# Shaping a helical minibinder against a MoaD/ThiS family protein

Our target is a MoaD/ThiS family protein from a Planctomycetaceae bacterium: MSITVEFFGLARKRAGVASIEIDAHTIGTAFDVLESLLPKWADACLDDGHLKRSFLANVNSRTFVNDRNQPLQDGDHLLILAADVGG

Our starting design is a minibinder of 75 residues: EEEEEEEEEEEELEELLNREQKRQVREFYDFVERVLKKAKDSGLDSEVIQEIIQFAFEKLVKRQRRLERKYDELQ

Here is the predicted structure of the unmutated complex.
């Protein structure tokens, strides 16, 4: 099972790649895998396994991410954008 | 001194990119808020609302990719 993660802006700069394929079946697992593979990205974008408020995540341009338990399916496209949430 | 100027210029470009990307996302959120207010007043079907928001988000993503290309060209 494989999903594609695409990074934009600061998230892309910290990841060092525009996209990566990973094996994950939930958002939480995806973040955990990304933290292991891309620690500089995780330092910039995650806080205790959750996406920092200054970033936005969306699946397949349809579903915004707001819960680590949100399921992922084979071929899903996870988008991570820089955002100004609350500002 | 020349190395410090290059680092400062890179930091300025990153800040400009980040600010513009955040502005584009803010515009998207403002649009979503307007759509949701209109839908509440007009009784629009939830599927129609979802399609409108999805279309706007797809356009946002295309704009974000265009910014990434411009940033890459300046590097």
């Amino acid at each position: 099972m494989s999903i594609t993660v695409e990074f934009f802006g600061l998230a892309r700069k910290r990841a060092g790649v525009a996209s990566i394929e990973i094996d994950a079946h939930t958002i939480g697992t995806a973040f955990d895998v990304l933290e292991s593979l891309l620690p500089k990205w995780a330092d910039a974008c995650l806080d205790d396994g959750h996406l920092k408020r200054s970033f936005l995540a969306n699946v397949n341009s349809r579903t915004f991410v707001n819960d680590r338990n949100q399921p992922l399916q084979d071929g899903d496209h996870l988008l991570i954008l820089a955002a100004d949430v609350g500002g | 001194e020349e190395e410090e100027e290059e680092e400062e210029e890179e930091e300025e470009l990153e800040e400009l990119l980040n600010r513009e990307q955040k502005r584009q996302v803010r515009e998207f959120y403002d649009f979503v808020e307007r759509v949701l207010k209109k839908a509440k007043d007009s009784g629009l079907d939830s599927e129609v609302i979802q399609e409108i928001i999805q279309f706007a988000f797809e356009k946002l993503v295309k704009r974000q990719r265009r910014l990434e290309r411009k940033y890459d060209e300046l590097q």

Let's look at the site. The target's strands present the hydrophobic side chains F8, F64 and L81, with charged E6, R12, R62 and D84 around them. The binder's first helix lies against the target loop carrying A83 and D84, while its second runs across the strands from target R62 to R12.

Every structure and binding effect I describe is computed, and none is measured. Each step mutates the best design so far, which I call the reference.

## Along the two helices

Step 1. With V25→F/R65→K, the complex is predicted to weaken greatly. In the reference, binder V25 rests on target A83, and binder R65 pairs with target E6 while lying against F8. The variant cannot be placed reliably on the target, so we have no new contacts to read. Phenylalanine may be too bulky, or lysine a poor substitute for arginine, but we cannot separate the two.

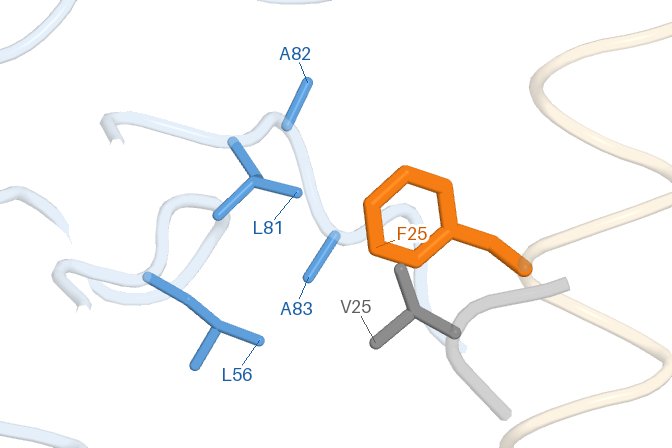
V25→F beside target L56, L81, A82 and A83, with the old side chain gray, the new one orange and target residues blue. Each close-up shows one of several predicted models, with close polar atoms joined by dashes; the text follows the consensus of the predictions, so the two can differ.

Step 2. Introducing Q54→L is expected to leave binding about where it is, so the reference stays. The binder's glutamine hydrogen-bonds to target R62 and lies against it. Leucine keeps only the packing, which suggests that this hydrogen bond is dispensable.

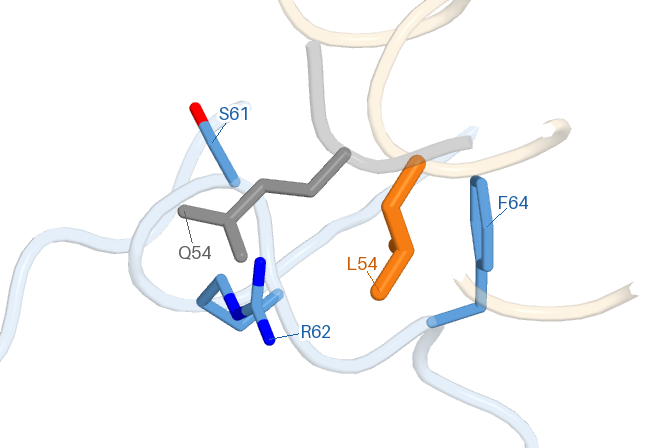
Q54→L with target S61, R62 and F64.

Step 3. If we make R65→Q, predicted binding is compromised. Glutamine still touches target F8, but it is neutral, and the salt bridge to target E6 disappears. That charge pair is the likely thing we are missing.

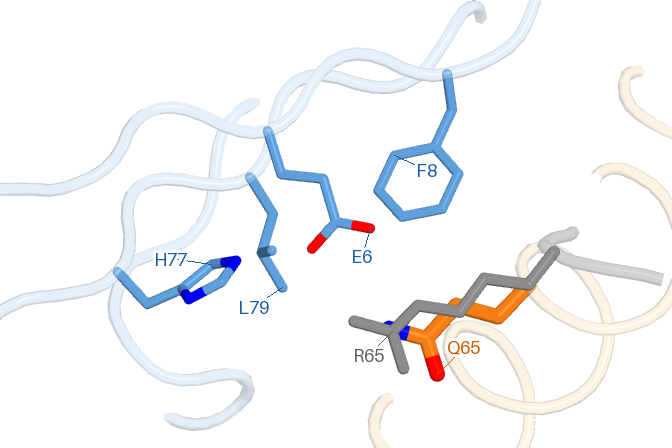
R65→Q with target E6, F8, H77 and L79.

Step 4. We assess Y71→G, and the modelled binder performs like the reference, which we keep. The tyrosine, near the end of the second helix, only grazes target K13, and glycine makes no lasting contact. There seems to be little to lose.

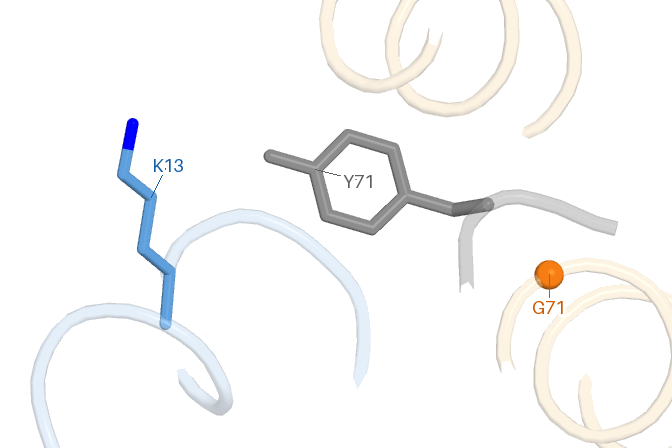
Y71→G near target K13.

Step 5. Given Q54→I/E68→N, the variant is expected to roughly equal the reference, and we do not carry it forward. Isoleucine stays against target R62 without the hydrogen bond. Binder E68 has a salt bridge to target R12 and a hydrogen bond to the G9 backbone; asparagine bonds to the target's F7 backbone instead, still touching F8. Elsewhere, binder Q21 reaches target G9 and A82, and binder E51 pairs with target R62. Gains and losses may cancel.

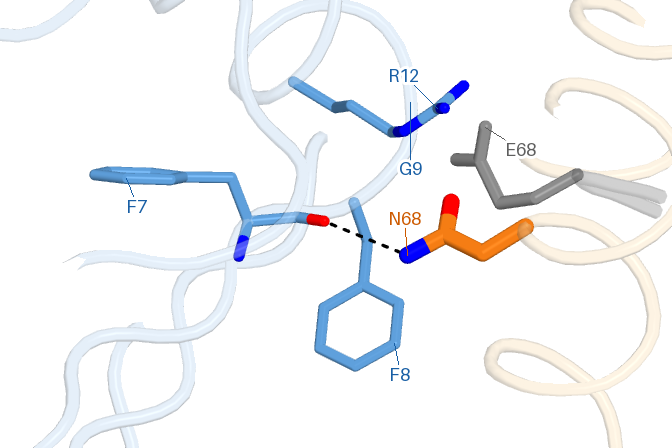
E68→N with target F7, F8, G9 and R12.

Step 6. Consider E51→Y. Predicted affinity is essentially unchanged, and the reference stands. Neither side chain at this second-helix position holds on to the target, which probably explains why swapping a charge for a ring matters so little.

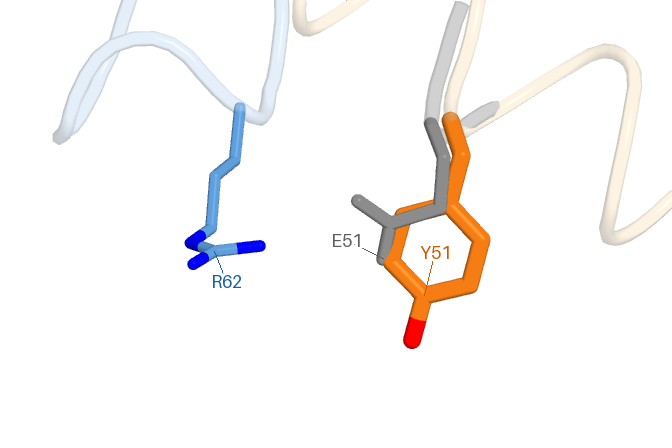
E51→Y near target R62.

## The loop around target D84 and the neighbouring strands

Step 7. Owing to K22→A/Y71→W, the modelled complex strengthens greatly, and this becomes our reference. On the first helix, K22 lies against target D84, whereas alanine touches both A83 and D84. Binder N18, R19 and V25 also gain contact with target G9, V85 and L81, respectively. The tryptophan, replacing a tyrosine that brushes target K13, finds no stable partner. A small residue at 22 may let the helix settle closer, although the gain belongs to the pair of mutations.

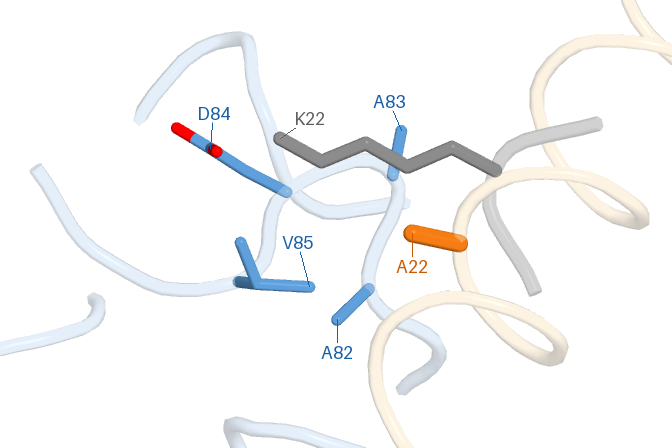
K22→A with target A82, A83, D84 and V85.

Step 8. Introducing R26→N leaves predicted binding intact, and we keep the arginine. In this reference, binder R26 hydrogen-bonds to the backbone of target A83. Asparagine makes that bond too, so the job apparently needs no positive charge.

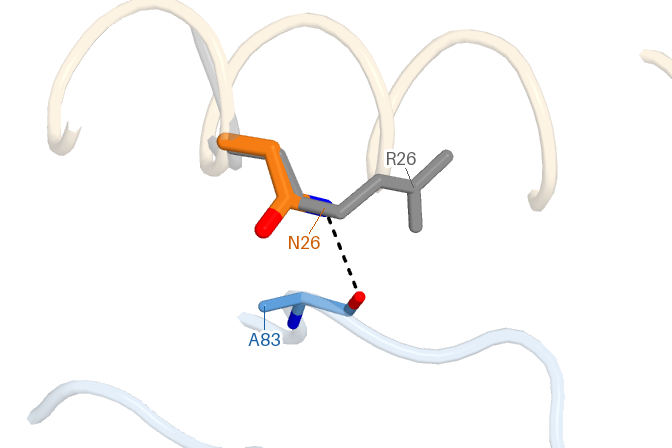
R26→N beside target A83.

Step 9. If we make Q54→M/R65→M, binding is expected to suffer badly. Binder M54 keeps the contact with target R62 and adds F64. Binder M65 stays on target F8 but cannot pair with E6, and binder N18 leaves target G9. The lost salt bridge echoes step 3, though either methionine could contribute to this larger drop.

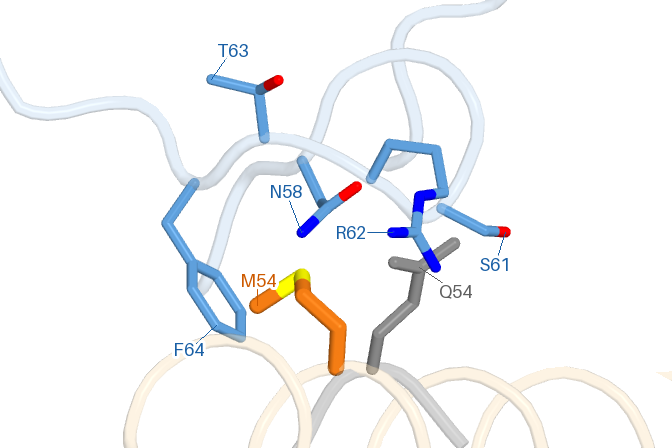
Q54→M with target N58, S61, R62 and F64.

Step 10. We assess A22→L, and the binder is predicted to underperform the reference. Leucine touches target A82 and A83, where alanine touches A83 and D84. The contacts that binder N18, R19 and V25 gain in step 7 all disappear, as though the larger side chain props the helix away.

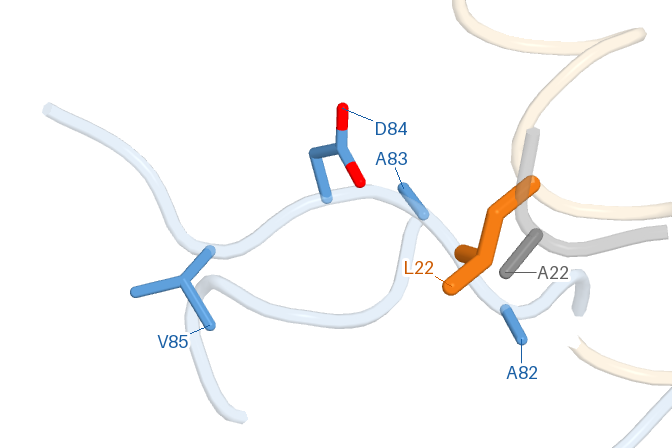
A22→L with target A82, A83, D84 and V85.

Step 11. Given F28→T, the variant is expected to fall far short of the reference. On the first helix, F28 covers target L56 and F64, while the small, polar threonine holds neither. Its neighbours rearrange: binder Y29 meets target F64 as binder I53 leaves it, binder F57 replaces Q54 against target R62, and binder N18 loses target G9. This shuffle apparently cannot replace a ring on a hydrophobic patch.

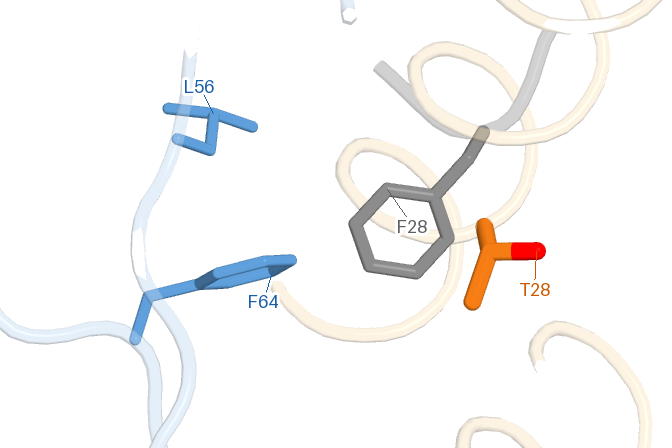
F28→T with target L56 and F64.

Step 12. Consider A22→N. Relative to the reference, computed affinity is sharply lowered. Asparagine touches target D84 but loses A83. Although binder Y29 picks up target V85, binder N18, R19 and V25 lose the same contacts as with leucine. Size again looks like the problem, and fitting a polar amide into a tight spot may add to the cost.

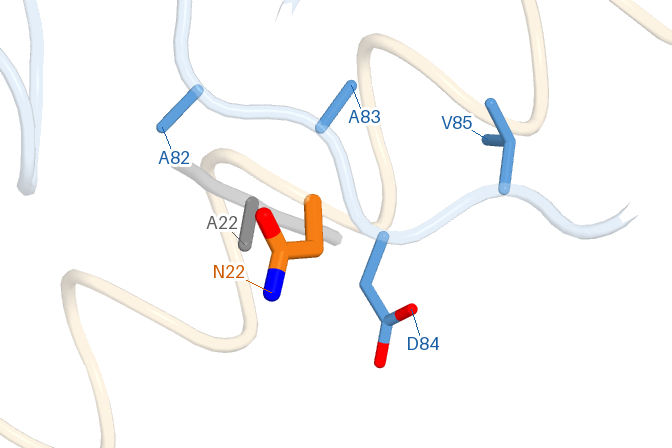
A22→N with target A82, A83, D84 and V85.

## From target G9 across to F64

Step 13. Owing to N18→I, the complex is predicted to strengthen, and we take this as the reference. The first-helix asparagine touches only target G9. Isoleucine spans target G9, L10, K13 and V85, so its branched hydrocarbon plausibly fills the space between the target's helix and loop. Binder E14 now pairs with target K13, binder Q54 bonds to the target's S61 backbone, and binder W71 reaches target G9. In exchange, binder F57 and E68 lose their packing against target L79 and R12, respectively.

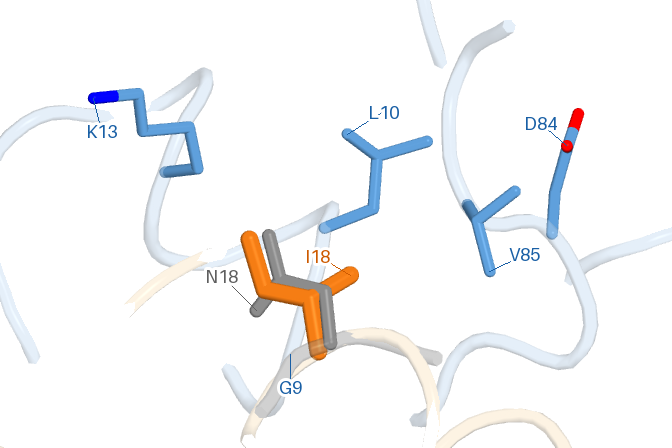
N18→I with target G9, L10, K13, D84 and V85.

Step 14. Introducing V25→T/F57→L is expected to lower binding greatly. Binder V25 sits on target L81, A82 and A83; threonine trades L81 for L56 and hydrogen-bonds to the A82 backbone. On the second helix, F57 reaches target L56, N58, S61, F64 and L81, while leucine keeps only N58 and S61. Lost hydrophobic coverage is a likely cause, and both mutations may share in it.

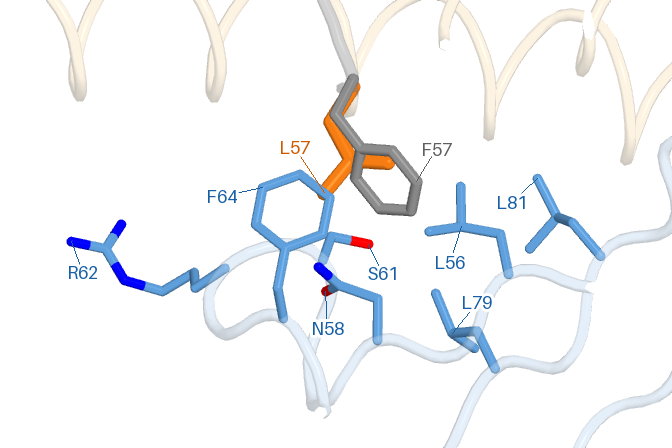
F57→L with target L56, N58, S61, F64 and L81.

Step 15. If we make A22→D/Q54→M, predicted binding is severely compromised. Aspartate gives up target A83 and bonds to the backbone of target D84, which brings two negative charges together. Methionine loses the bond to target S61 and lies on R62 and F64. Binder I18 and R19 leave target V85, and binder Q21 leaves target G9. Crowding and repulsion at 22 would explain this, but the methionine may also play a part.

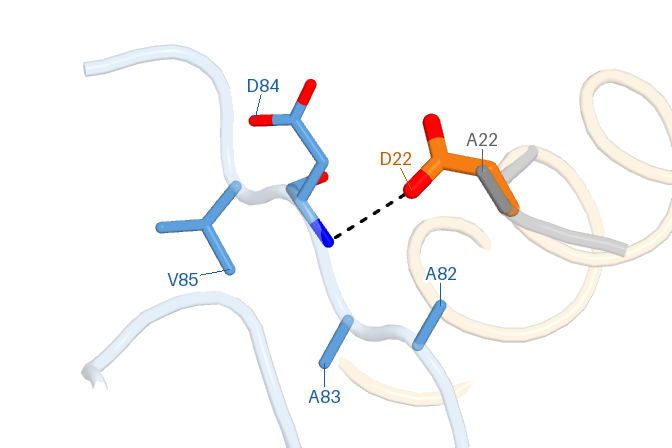
A22→D with target A82, A83, D84 and V85.

Step 16. We assess V25→R/Q54→N, and the modelled binder falls far behind the reference. Arginine forms a salt bridge with target D84 and bonds to the A82 and D84 backbone, but gives up valine's packing on L81 and A83. Asparagine keeps target R62 and loses the S61 bond. Binder A22, R26 and Y29 gain loop contacts, while binder I18 comes away from target G9, L10 and K13. The new polar bonds seem to come at the price of a well-seated helix.

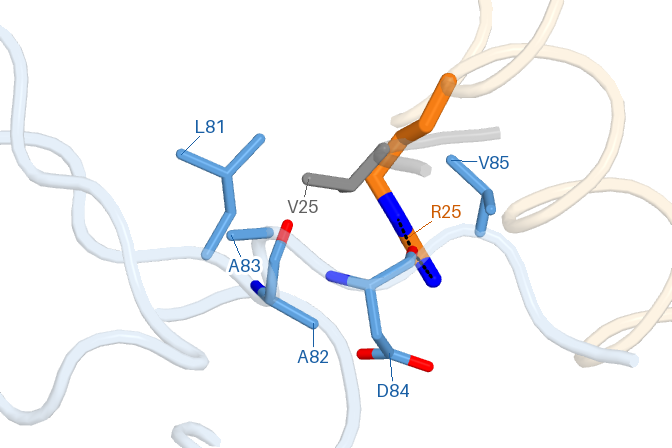
V25→R with target L81, A82, A83, D84 and V85.

## The rim at target R12, S61 and V85

Step 17. Given R19→I/E68→M, the variant is expected to match the reference, which stays. Either side chain at binder position 19 rests on target V85. Methionine lies on target F8 and R12, giving up glutamate's salt bridge to R12 and its bond to the G9 backbone. Packing may make up for those polar contacts.

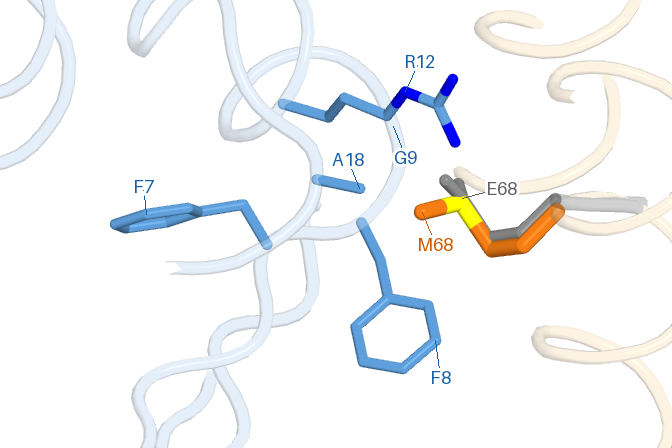
E68→M with target F7, F8, G9, R12 and A18.

Step 18. Consider E58→K. Predicted affinity hardly moves, and we keep the reference. Both side chains merely skim target S61 from the second helix, so the charge reversal probably goes unfelt. Binder Q54 also loses its hold on target S61 and R62, at no evident cost.

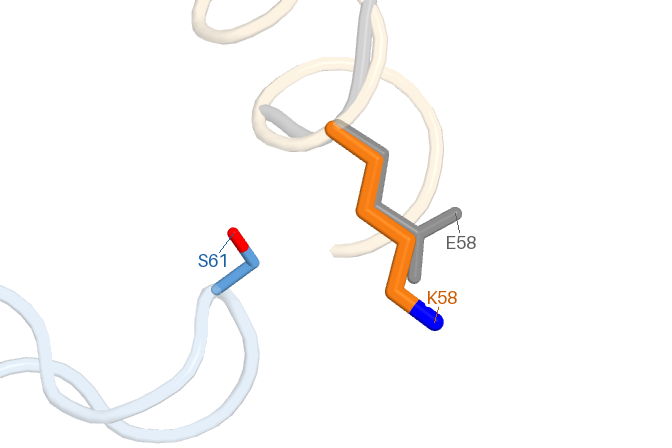
E58→K near target S61.

Step 19. With E68→N/R69→K, the computed complex strengthens, and the variant becomes the reference. Binder N68 stays on target F8 and gives up the R12 salt bridge and the G9 bond. Instead it bonds to the target's F7 backbone, lies against target R12, and hydrogen-bonds to that arginine through both side chain and backbone. Neither residue at binder position 69 makes a lasting contact. The new network is a tempting explanation, but E68→N is never tested alone, and it brings no net gain in step 5, where the background differs and these R12 contacts are absent.

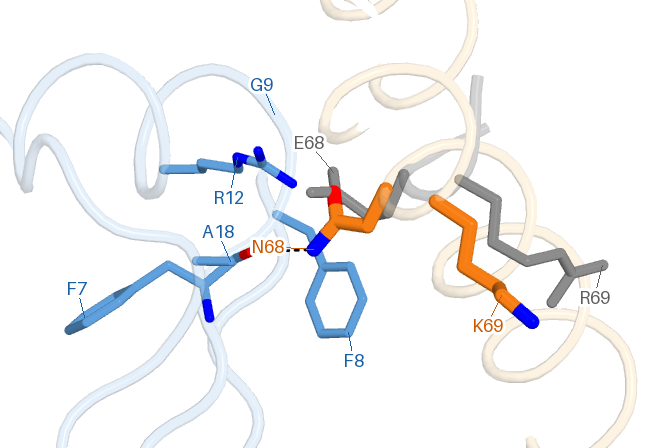
E68→N/R69→K with target F7, F8, G9, R12 and A18.

## The interface as a whole

Our best design carries N18→I/K22→A/E68→N/R69→K/Y71→W. Its interface is modelled with confidence, and it is predicted to bind far better than the starting design.

Here is its sequence: EEEEEEEEEEEELEELLIREQARQVREFYDFVERVLKKAKDSGLDSEVIQEIIQFAFEKLVKRQRRLNKKWDELQ

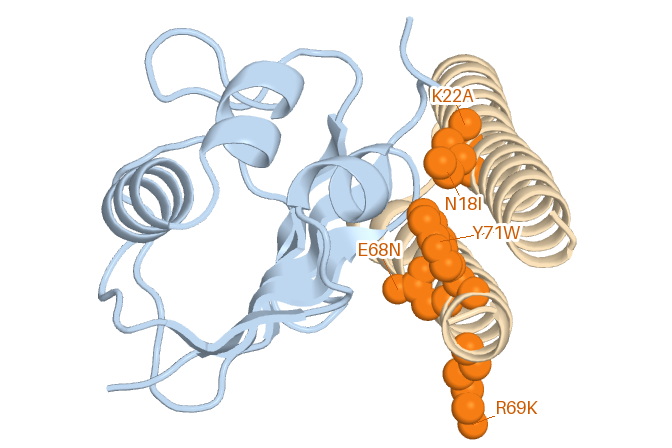
The whole final complex, with the target pale blue, the binder pale orange and side chains that differ from the start as orange spheres.

So what does this target want? On the binder's first helix, the predictions favor a close, largely hydrophobic fit: isoleucine at 18 between target G9, K13 and V85, a small alanine at 22 against the loop, and phenylalanine at 28 over target L56 and F64. They also favor keeping binder V25 on target L81, and the second helix's F57 on target F64 and L81, although that evidence comes only from paired mutations.

Further along the second helix, they favor arginine at 65, paired with target E6. Asparagine at 68 and tryptophan at 71 sit around target R12 in the best design, though each arrives with another mutation. Binder positions 19, 26, 51 and 58 tolerate the replacements tried, and 54 accepts leucine.

The predictions argue against larger side chains at 22, against shrinking the aromatic residues over target F64, and against removing the positive charge at 65. They also give us reason to distrust a new hydrogen bond or salt bridge when it costs the first helix its packing.